Tuning a nanobody against a bacterial plasmid stabilization protein

The surface that this nanobody covered on its target, a bacterial plasmid stabilization protein, was formed mainly by helices, with a connecting loop and a short piece of strand. It mixed basic, acidic and nonpolar side chains. All structures and binding outcomes described here were computational predictions, and none was measured.

Target sequence: MRLTFHPSVRKDLRGILGYYDERSDSAGDRFYAAFDDARQKIKMAPTQFHLLDDFRRRCDLAKFPYHLVFEIAQDEVFITVLRHNKRHPGLGLRRKRR

Starting nanobody: QVQLQESGGGLEQPGGSLRLSCATSGVVLSGYTMGWYRQAPGKQRELVATFRPGGRINYADFVEGRFTISRDNAKNTVYLQMNGLRPEDTAVYYCHAADNLDDDPYPPEYWGQGTQVTVSS

Residues are numbered sequentially along each chain, with no antibody numbering scheme. At the start, the binder's CDR1 lay against target Arg14, Leu17 and Asp21, and Pro53 in CDR2 rested on target Tyr32. From the framework, Arg71 paired with target Asp29, and Asn73 met target Asp21 and Asp25. In CDR3, Asp99 formed salt bridges with target Arg10 and Arg14, while Leu101 lay among target Phe5, Arg10, Leu13 and Phe35. Each mutant was built on and compared with the baseline, the best design up to that point.

For T33I, the model's guess was that binding stayed about the same. Neither threonine nor isoleucine at this CDR1 position made steady contact with the target, so the added nonpolar surface had no obvious partner. Binder Asp102 gained a hydrogen bond to the backbone of target Phe5, but the baseline stood.

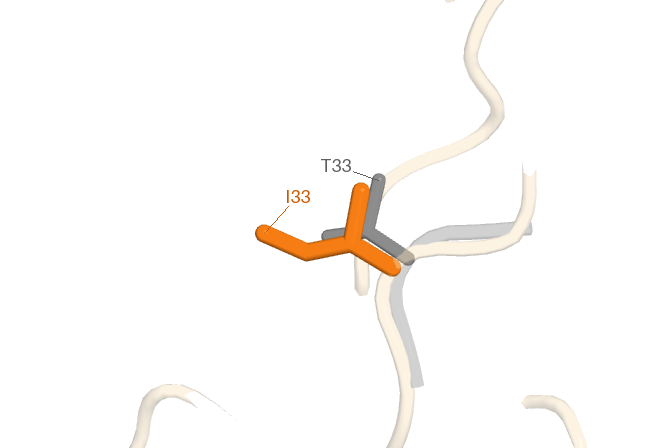
T33I, with no target residue near enough to draw; close-ups show the old side chain in gray, the new one in orange and target residues in blue. In every panel, a dashed line is a polar contact in that particular model; the description keeps to bonds found in a majority of the models.

Introducing D103W gave a predicted improvement in binding. In CDR3, Asp103 had formed a salt bridge with target Lys43 and a hydrogen bond to the backbone of target Leu3. Tryptophan instead packed against target Phe5, Arg10 and Phe35. Binder Leu101 shifted from target Phe35 and Arg39 to Tyr32, and binder Asp102 lost its salt bridge to target Arg10. Covering aromatic surface with a large ring apparently outweighed the lost charge pairs, and this mutant became the baseline.

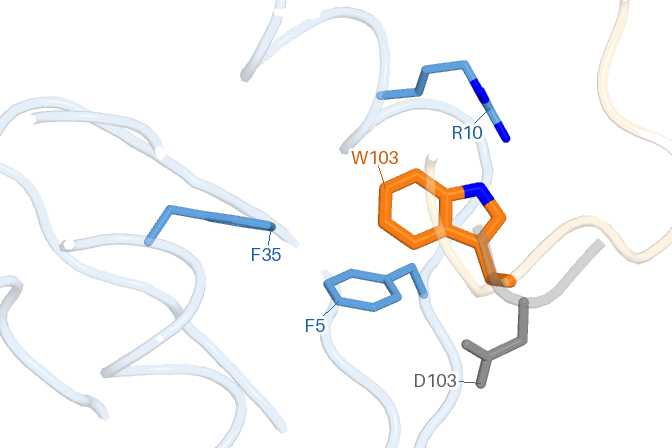
D103W with target Phe5, Arg10 and Phe35, the old binder laid onto the new pose.

The G55N mutant led to a loss of predicted affinity. Gly55 in CDR2 had only grazed target Asp29, whereas asparagine packed against it. Elsewhere, binder Tyr32 lost contact with target Arg14, and binder Leu101 with target Tyr32. The new side chain may have nudged the binder out of position, and glycine was kept.

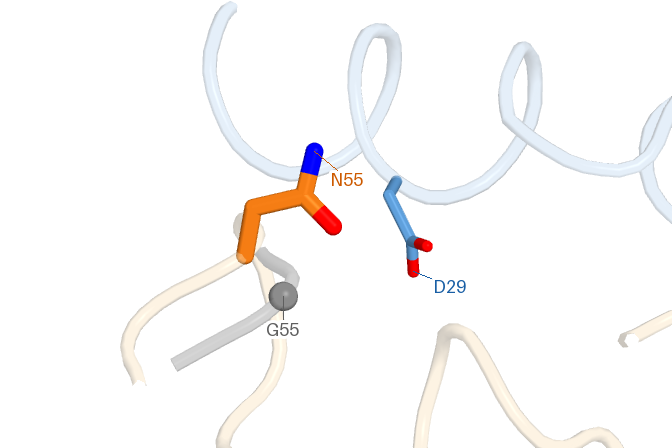
G55N beside target Asp29.

Introduced into the baseline, V28T was a computed setback for binding. Both residues at this CDR1 position packed against target Leu17. Threonine has nearly the shape of valine but replaces a methyl with a hydroxyl, which probably made a poorer neighbor for a leucine. Valine stayed.

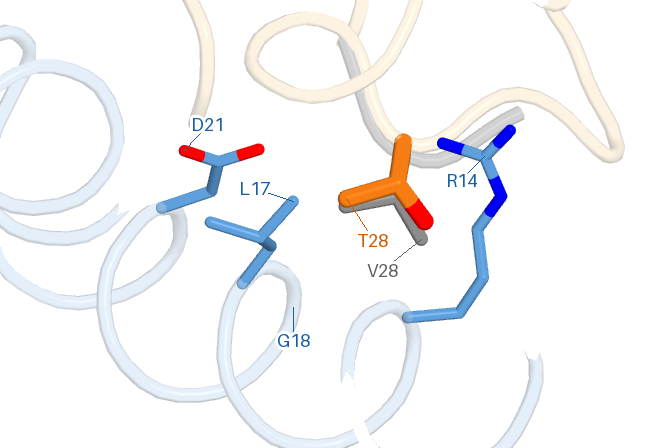
V28T with target Arg14, Leu17, Gly18 and Asp21.

L29Y made a worse binder in the prediction. This CDR1 residue bonded to target Asp21 through its backbone both before and after, so the ring added no contact of its own. Meanwhile, binder Asn73 lost its hydrogen bonds to target Asp21 and Asp25. The bulkier residue may have disturbed that neighboring framework contact, and it was dropped.

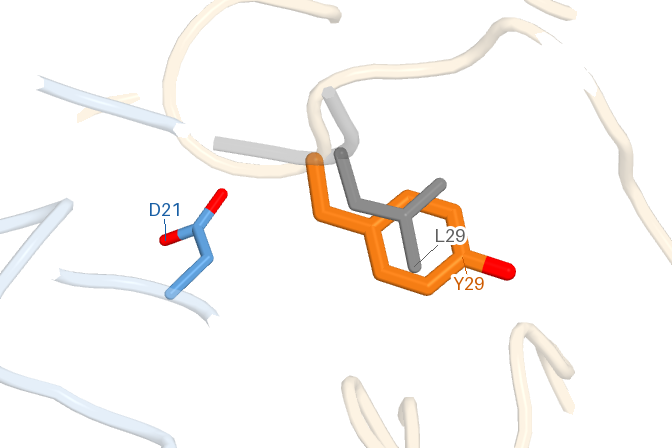
L29Y near target Asp21.

The calculations indicated that L101F favored complex formation. Leu101 in CDR3 had packed against target Arg10, Leu13 and Tyr32. Phenylalanine kept the first two and exchanged Tyr32 for Phe5 and Val9. Its broad, flat ring probably filled this largely nonpolar patch more fully, and the mutation joined the baseline.

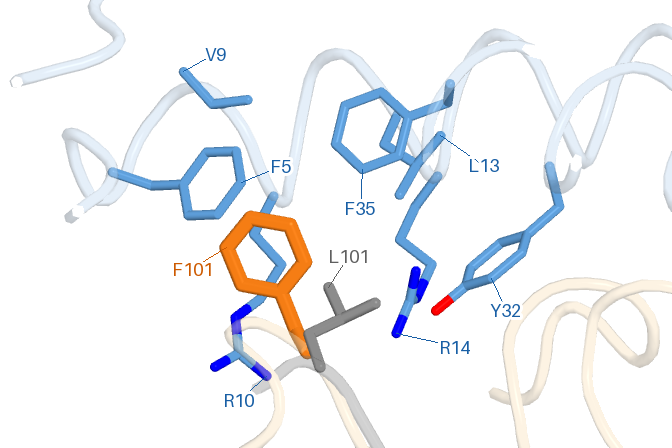
L101F among target Phe5, Val9, Arg10, Leu13, Arg14, Tyr32 and Phe35.

The model's estimate for D102E was essentially unchanged binding. Asp102 in CDR3 had rested against target Phe5, while the longer glutamate found no steady partner, and binder Trp103 lost contact with target Phe35. These contacts seemed to matter little, and the baseline kept aspartate.

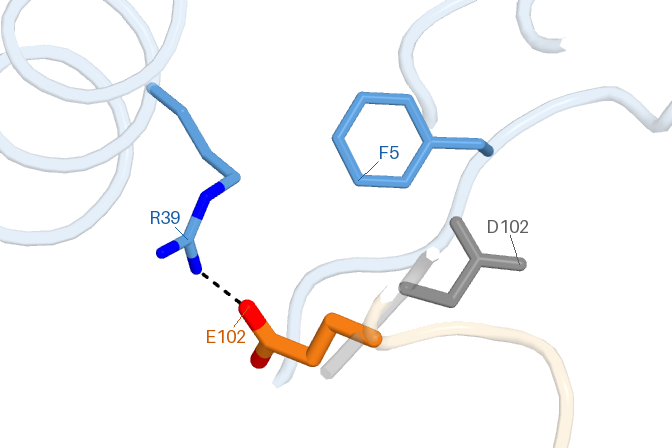
D102E with target Phe5 and Arg39.

Introducing P53F brought a large decline in predicted binding. Phenylalanine still packed against target Tyr32, as the CDR2 proline had. However, binder Leu29 lost its backbone bond to target Asp21, binder Asn73 its packing against target Asp25, and binder Phe101 its contact with target Val9. Such scattered losses suggested that the compact, rigid proline helped seat the whole binder, and it was retained.

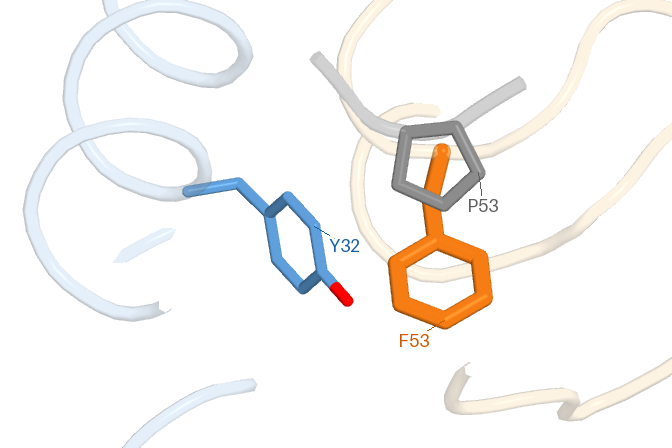
P53F against target Tyr32.

The M34I mutant came out roughly level with the baseline in predicted affinity. Neither methionine nor isoleucine at this CDR1 position touched the target steadily, and the mutation was not carried forward.

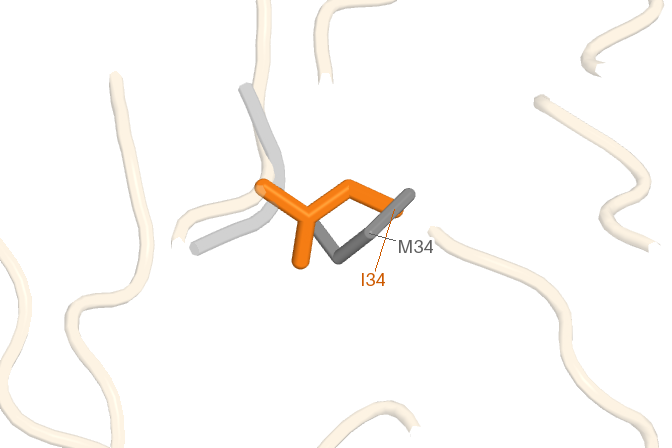
M34I, with no target residue close enough to draw.

Introduced together, V28T+W103D were a large predicted setback for binding. Binder Val28 had packed against target Leu17, and Trp103 in this baseline lay against target Phe5, Tyr32, Phe35, Asp36 and Arg39. The mutant could not be placed reliably on the target, so its contacts were unknown. It combined an unfavorable mutation with the reversal of a favorable one, and both probably contributed. The baseline stood.

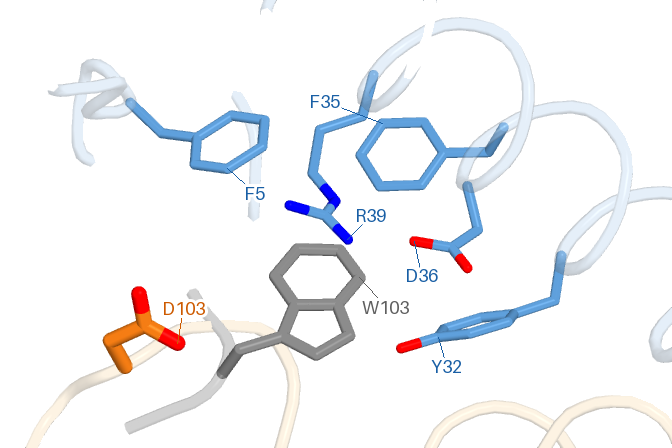
W103D with target Phe5, Tyr32, Phe35, Asp36 and Arg39, the mutant laid onto the earlier design's pose.

G31S yielded a weaker binder in the model. Gly31 in CDR1 had brushed target Leu17, and serine made only glancing contact with target Arg14 and Leu17. As with P53F, contacts from binder Leu29, Asn73 and Phe101 were lost. The loop may have needed the small size or backbone freedom of glycine, which stayed.

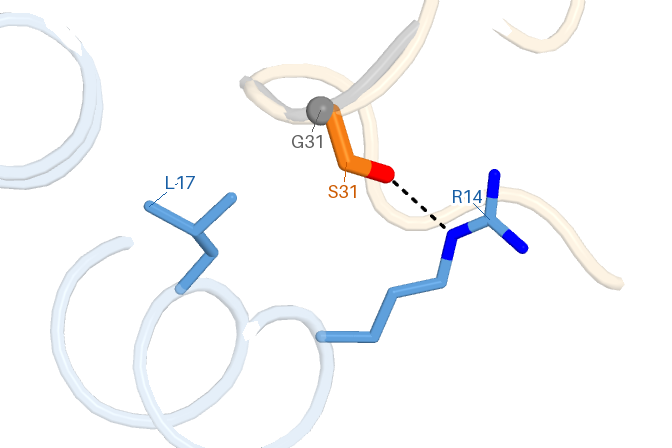
G31S near target Arg14 and Leu17.

According to the calculations, S30T strongly disfavored complex formation. Ser30 in CDR1 had hydrogen-bonded to target Asp21 through both backbone and side chain while packing against target Gly28. With threonine, no dependable pose emerged, and the mutant was discarded. Since threonine retains a hydroxyl, its extra methyl was the likely problem in this close fit against the target.

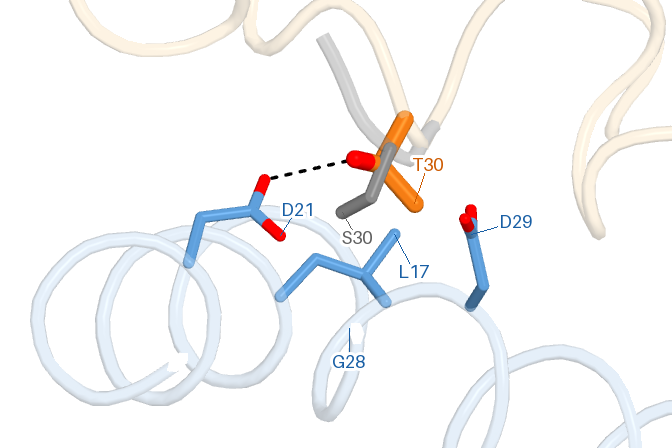
S30T with target Leu17, Asp21, Gly28 and Asp29.

The model's guess for S30G was greatly weakened binding. Again the binder found no trustworthy placement. Glycine could not crowd target Gly28, but neither could it supply the side-chain hydrogen bond to target Asp21. Together, the two replacements suggested that this position needed both a hydroxyl and a small size, and serine remained.

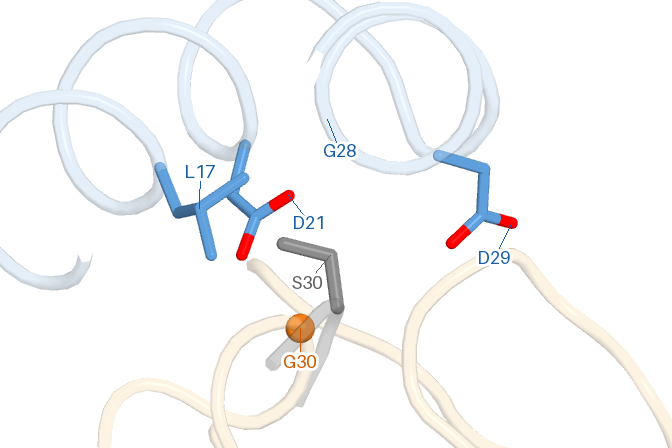
S30G with target Leu17, Asp21, Gly28 and Asp29.

Introducing V28I+Y32D produced an improvement in computed binding. In CDR1, Ile28 kept valine's contact with target Leu17 and also reached target Arg14. Binder Tyr32 had packed against that arginine, whereas Asp32 formed a salt bridge with it. Binder Ser30 also gained contact with target Asp29. Extra nonpolar reach and a complementary charge were both plausible benefits, but neither mutation was tested alone. The pair entered the baseline.

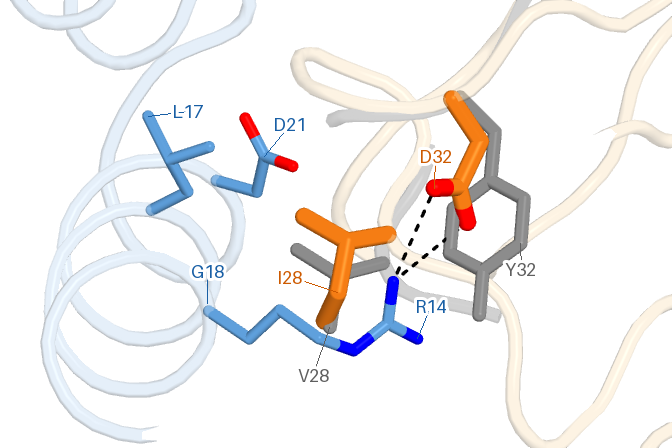
V28I+Y32D with target Arg14, Leu17, Gly18 and Asp21.

The I28L+P53A mutant showed a large loss of predicted affinity. Binder Leu28 still packed against target Arg14 and Leu17, and binder Ala53 against target Tyr32. Binder Asp102 even gained a salt bridge with target Arg39, so the contacts did not explain the result. Altered branching at position 28 or the loss of proline's rigidity could have been responsible, and neither mutation was kept.

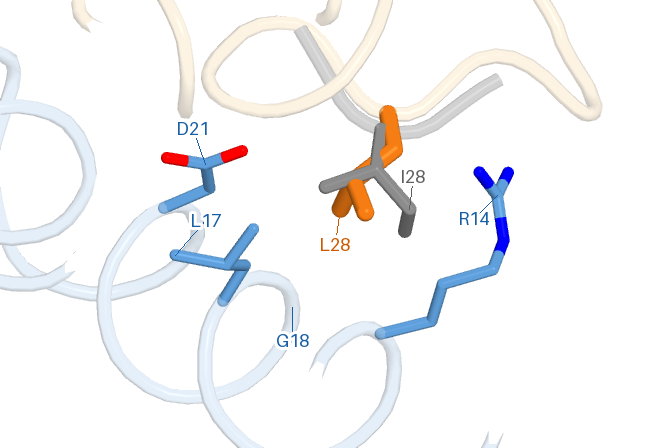
I28L with target Arg14, Leu17, Gly18 and Asp21.

Placed in this baseline, S30Y was a major setback for modelled binding. Binder Ser30 had been bonded to target Asp21 and nestled against target Gly28 and Asp29, and the tyrosine mutant gave no reliable pose. Its hydroxyl sits at the end of a large ring, presumably too bulky for a site that had not tolerated threonine. Serine was retained.

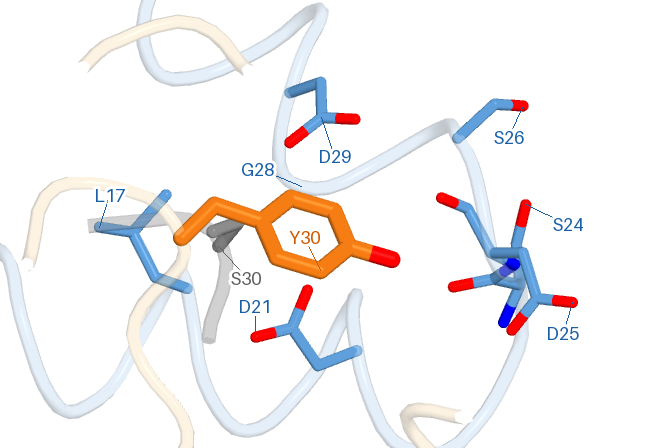
S30Y with target Leu17, Asp21, Ser24, Asp25, Ser26, Gly28 and Asp29, the mutant laid onto the earlier design's pose.

S30G+D102F made a far worse binder in the prediction. The pair removed the Ser30 hydroxyl that bonded to target Asp21 and put a ring in CDR3 where Asp102 had only skimmed target Phe5. The model could not settle on a pose. S30G alone had done the same to an earlier baseline, so little could be learned about Phe102. Both mutations were dropped.

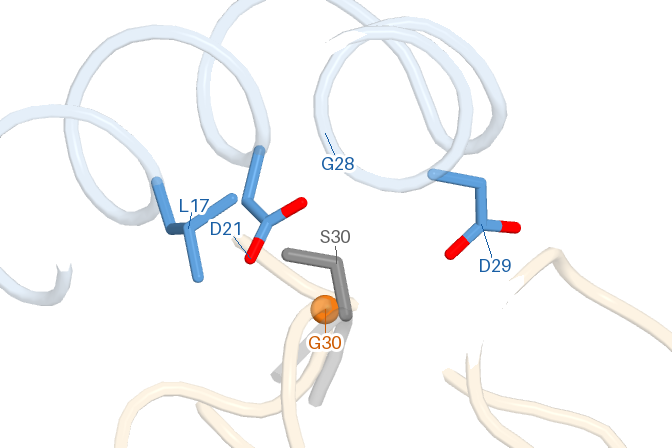
S30G with target Leu17, Asp21, Gly28 and Asp29.

The calculations indicated that G54Y was about neutral toward complex formation. Gly54 in CDR2 had lightly touched target Asp29 and Tyr32. Tyrosine packed against target Tyr32, Ala33 and Asp36 and hydrogen-bonded to Asp36. These added contacts brought no clear benefit, perhaps because replacing a flexible glycine carried an offsetting cost. The baseline was unchanged.

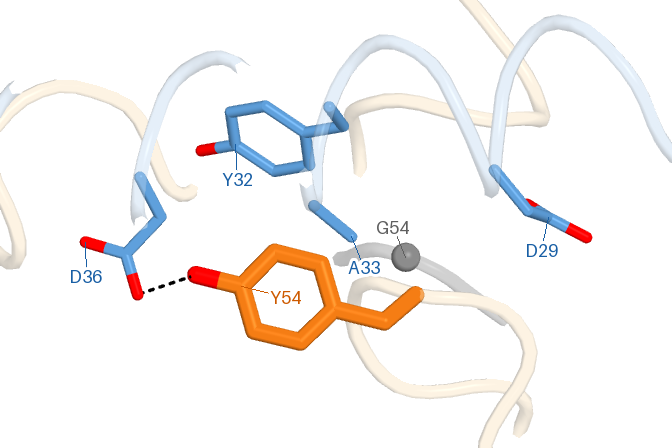
G54Y with target Asp29, Tyr32, Ala33 and Asp36.

When M34I was tried on this baseline, the model's estimate was stronger binding. Neither side chain contacted the target steadily, so the contacts offered no explanation. The same mutation had been neutral before V28I+Y32D, which suggested that any benefit depended on the surrounding CDR1 sequence, perhaps through support of the loop's shape. It was carried forward.

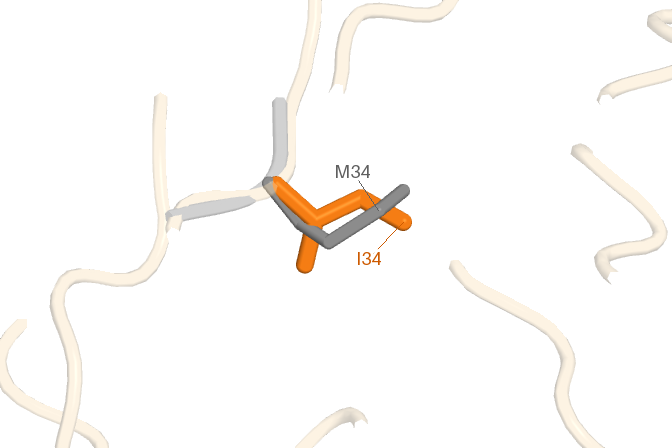
M34I, with no target residue within drawing range.

That mutant was the best design overall. It carried V28I+Y32D+M34I+L101F+D103W, had a confidently modelled interface, and was predicted to bind far better than the starting nanobody.

Final nanobody: QVQLQESGGGLEQPGGSLRLSCATSGVILSGDTIGWYRQAPGKQRELVATFRPGGRINYADFVEGRFTISRDNAKNTVYLQMNGLRPEDTAVYYCHAADNFDWDPYPPEYWGQGTQVTVSS

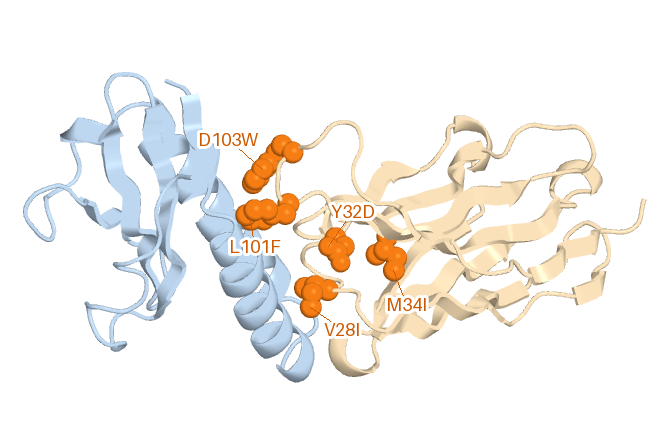
The whole final complex, with the target in pale blue, the binder in pale orange and side chains that differ from the start as orange spheres.

Against this target, the predictions favored aromatic side chains in CDR3. Binder Phe101 covered target Phe5, Val9, Arg10 and Leu13, and Trp103 finished against target Phe5 and Arg39. They also favored a design with acids facing the arginines, Asp99 pairing with target Arg10 and Arg14 and Asp32 with Arg14, and with a nonpolar residue at binder position 28 over target Leu17. The evidence for Ile28 and Asp32 applied only to the pair, and Ile34 helped only once they were present.

Around target Asp21, the predictions favored preserving a close polar fit. Binder Ser30 tolerated none of the replacements tried, and it was accompanied by hydrogen bonds from Asn73 and the backbones of Leu29 and Ala74, with Arg71 pairing with target Asp29 nearby. Proline remained the preferred residue against target Tyr32. The changes to avoid were any departure from serine at binder position 30, a polar residue at 28, aromatic bulk at 29 or 53, and side chains in place of Gly31 or Gly55.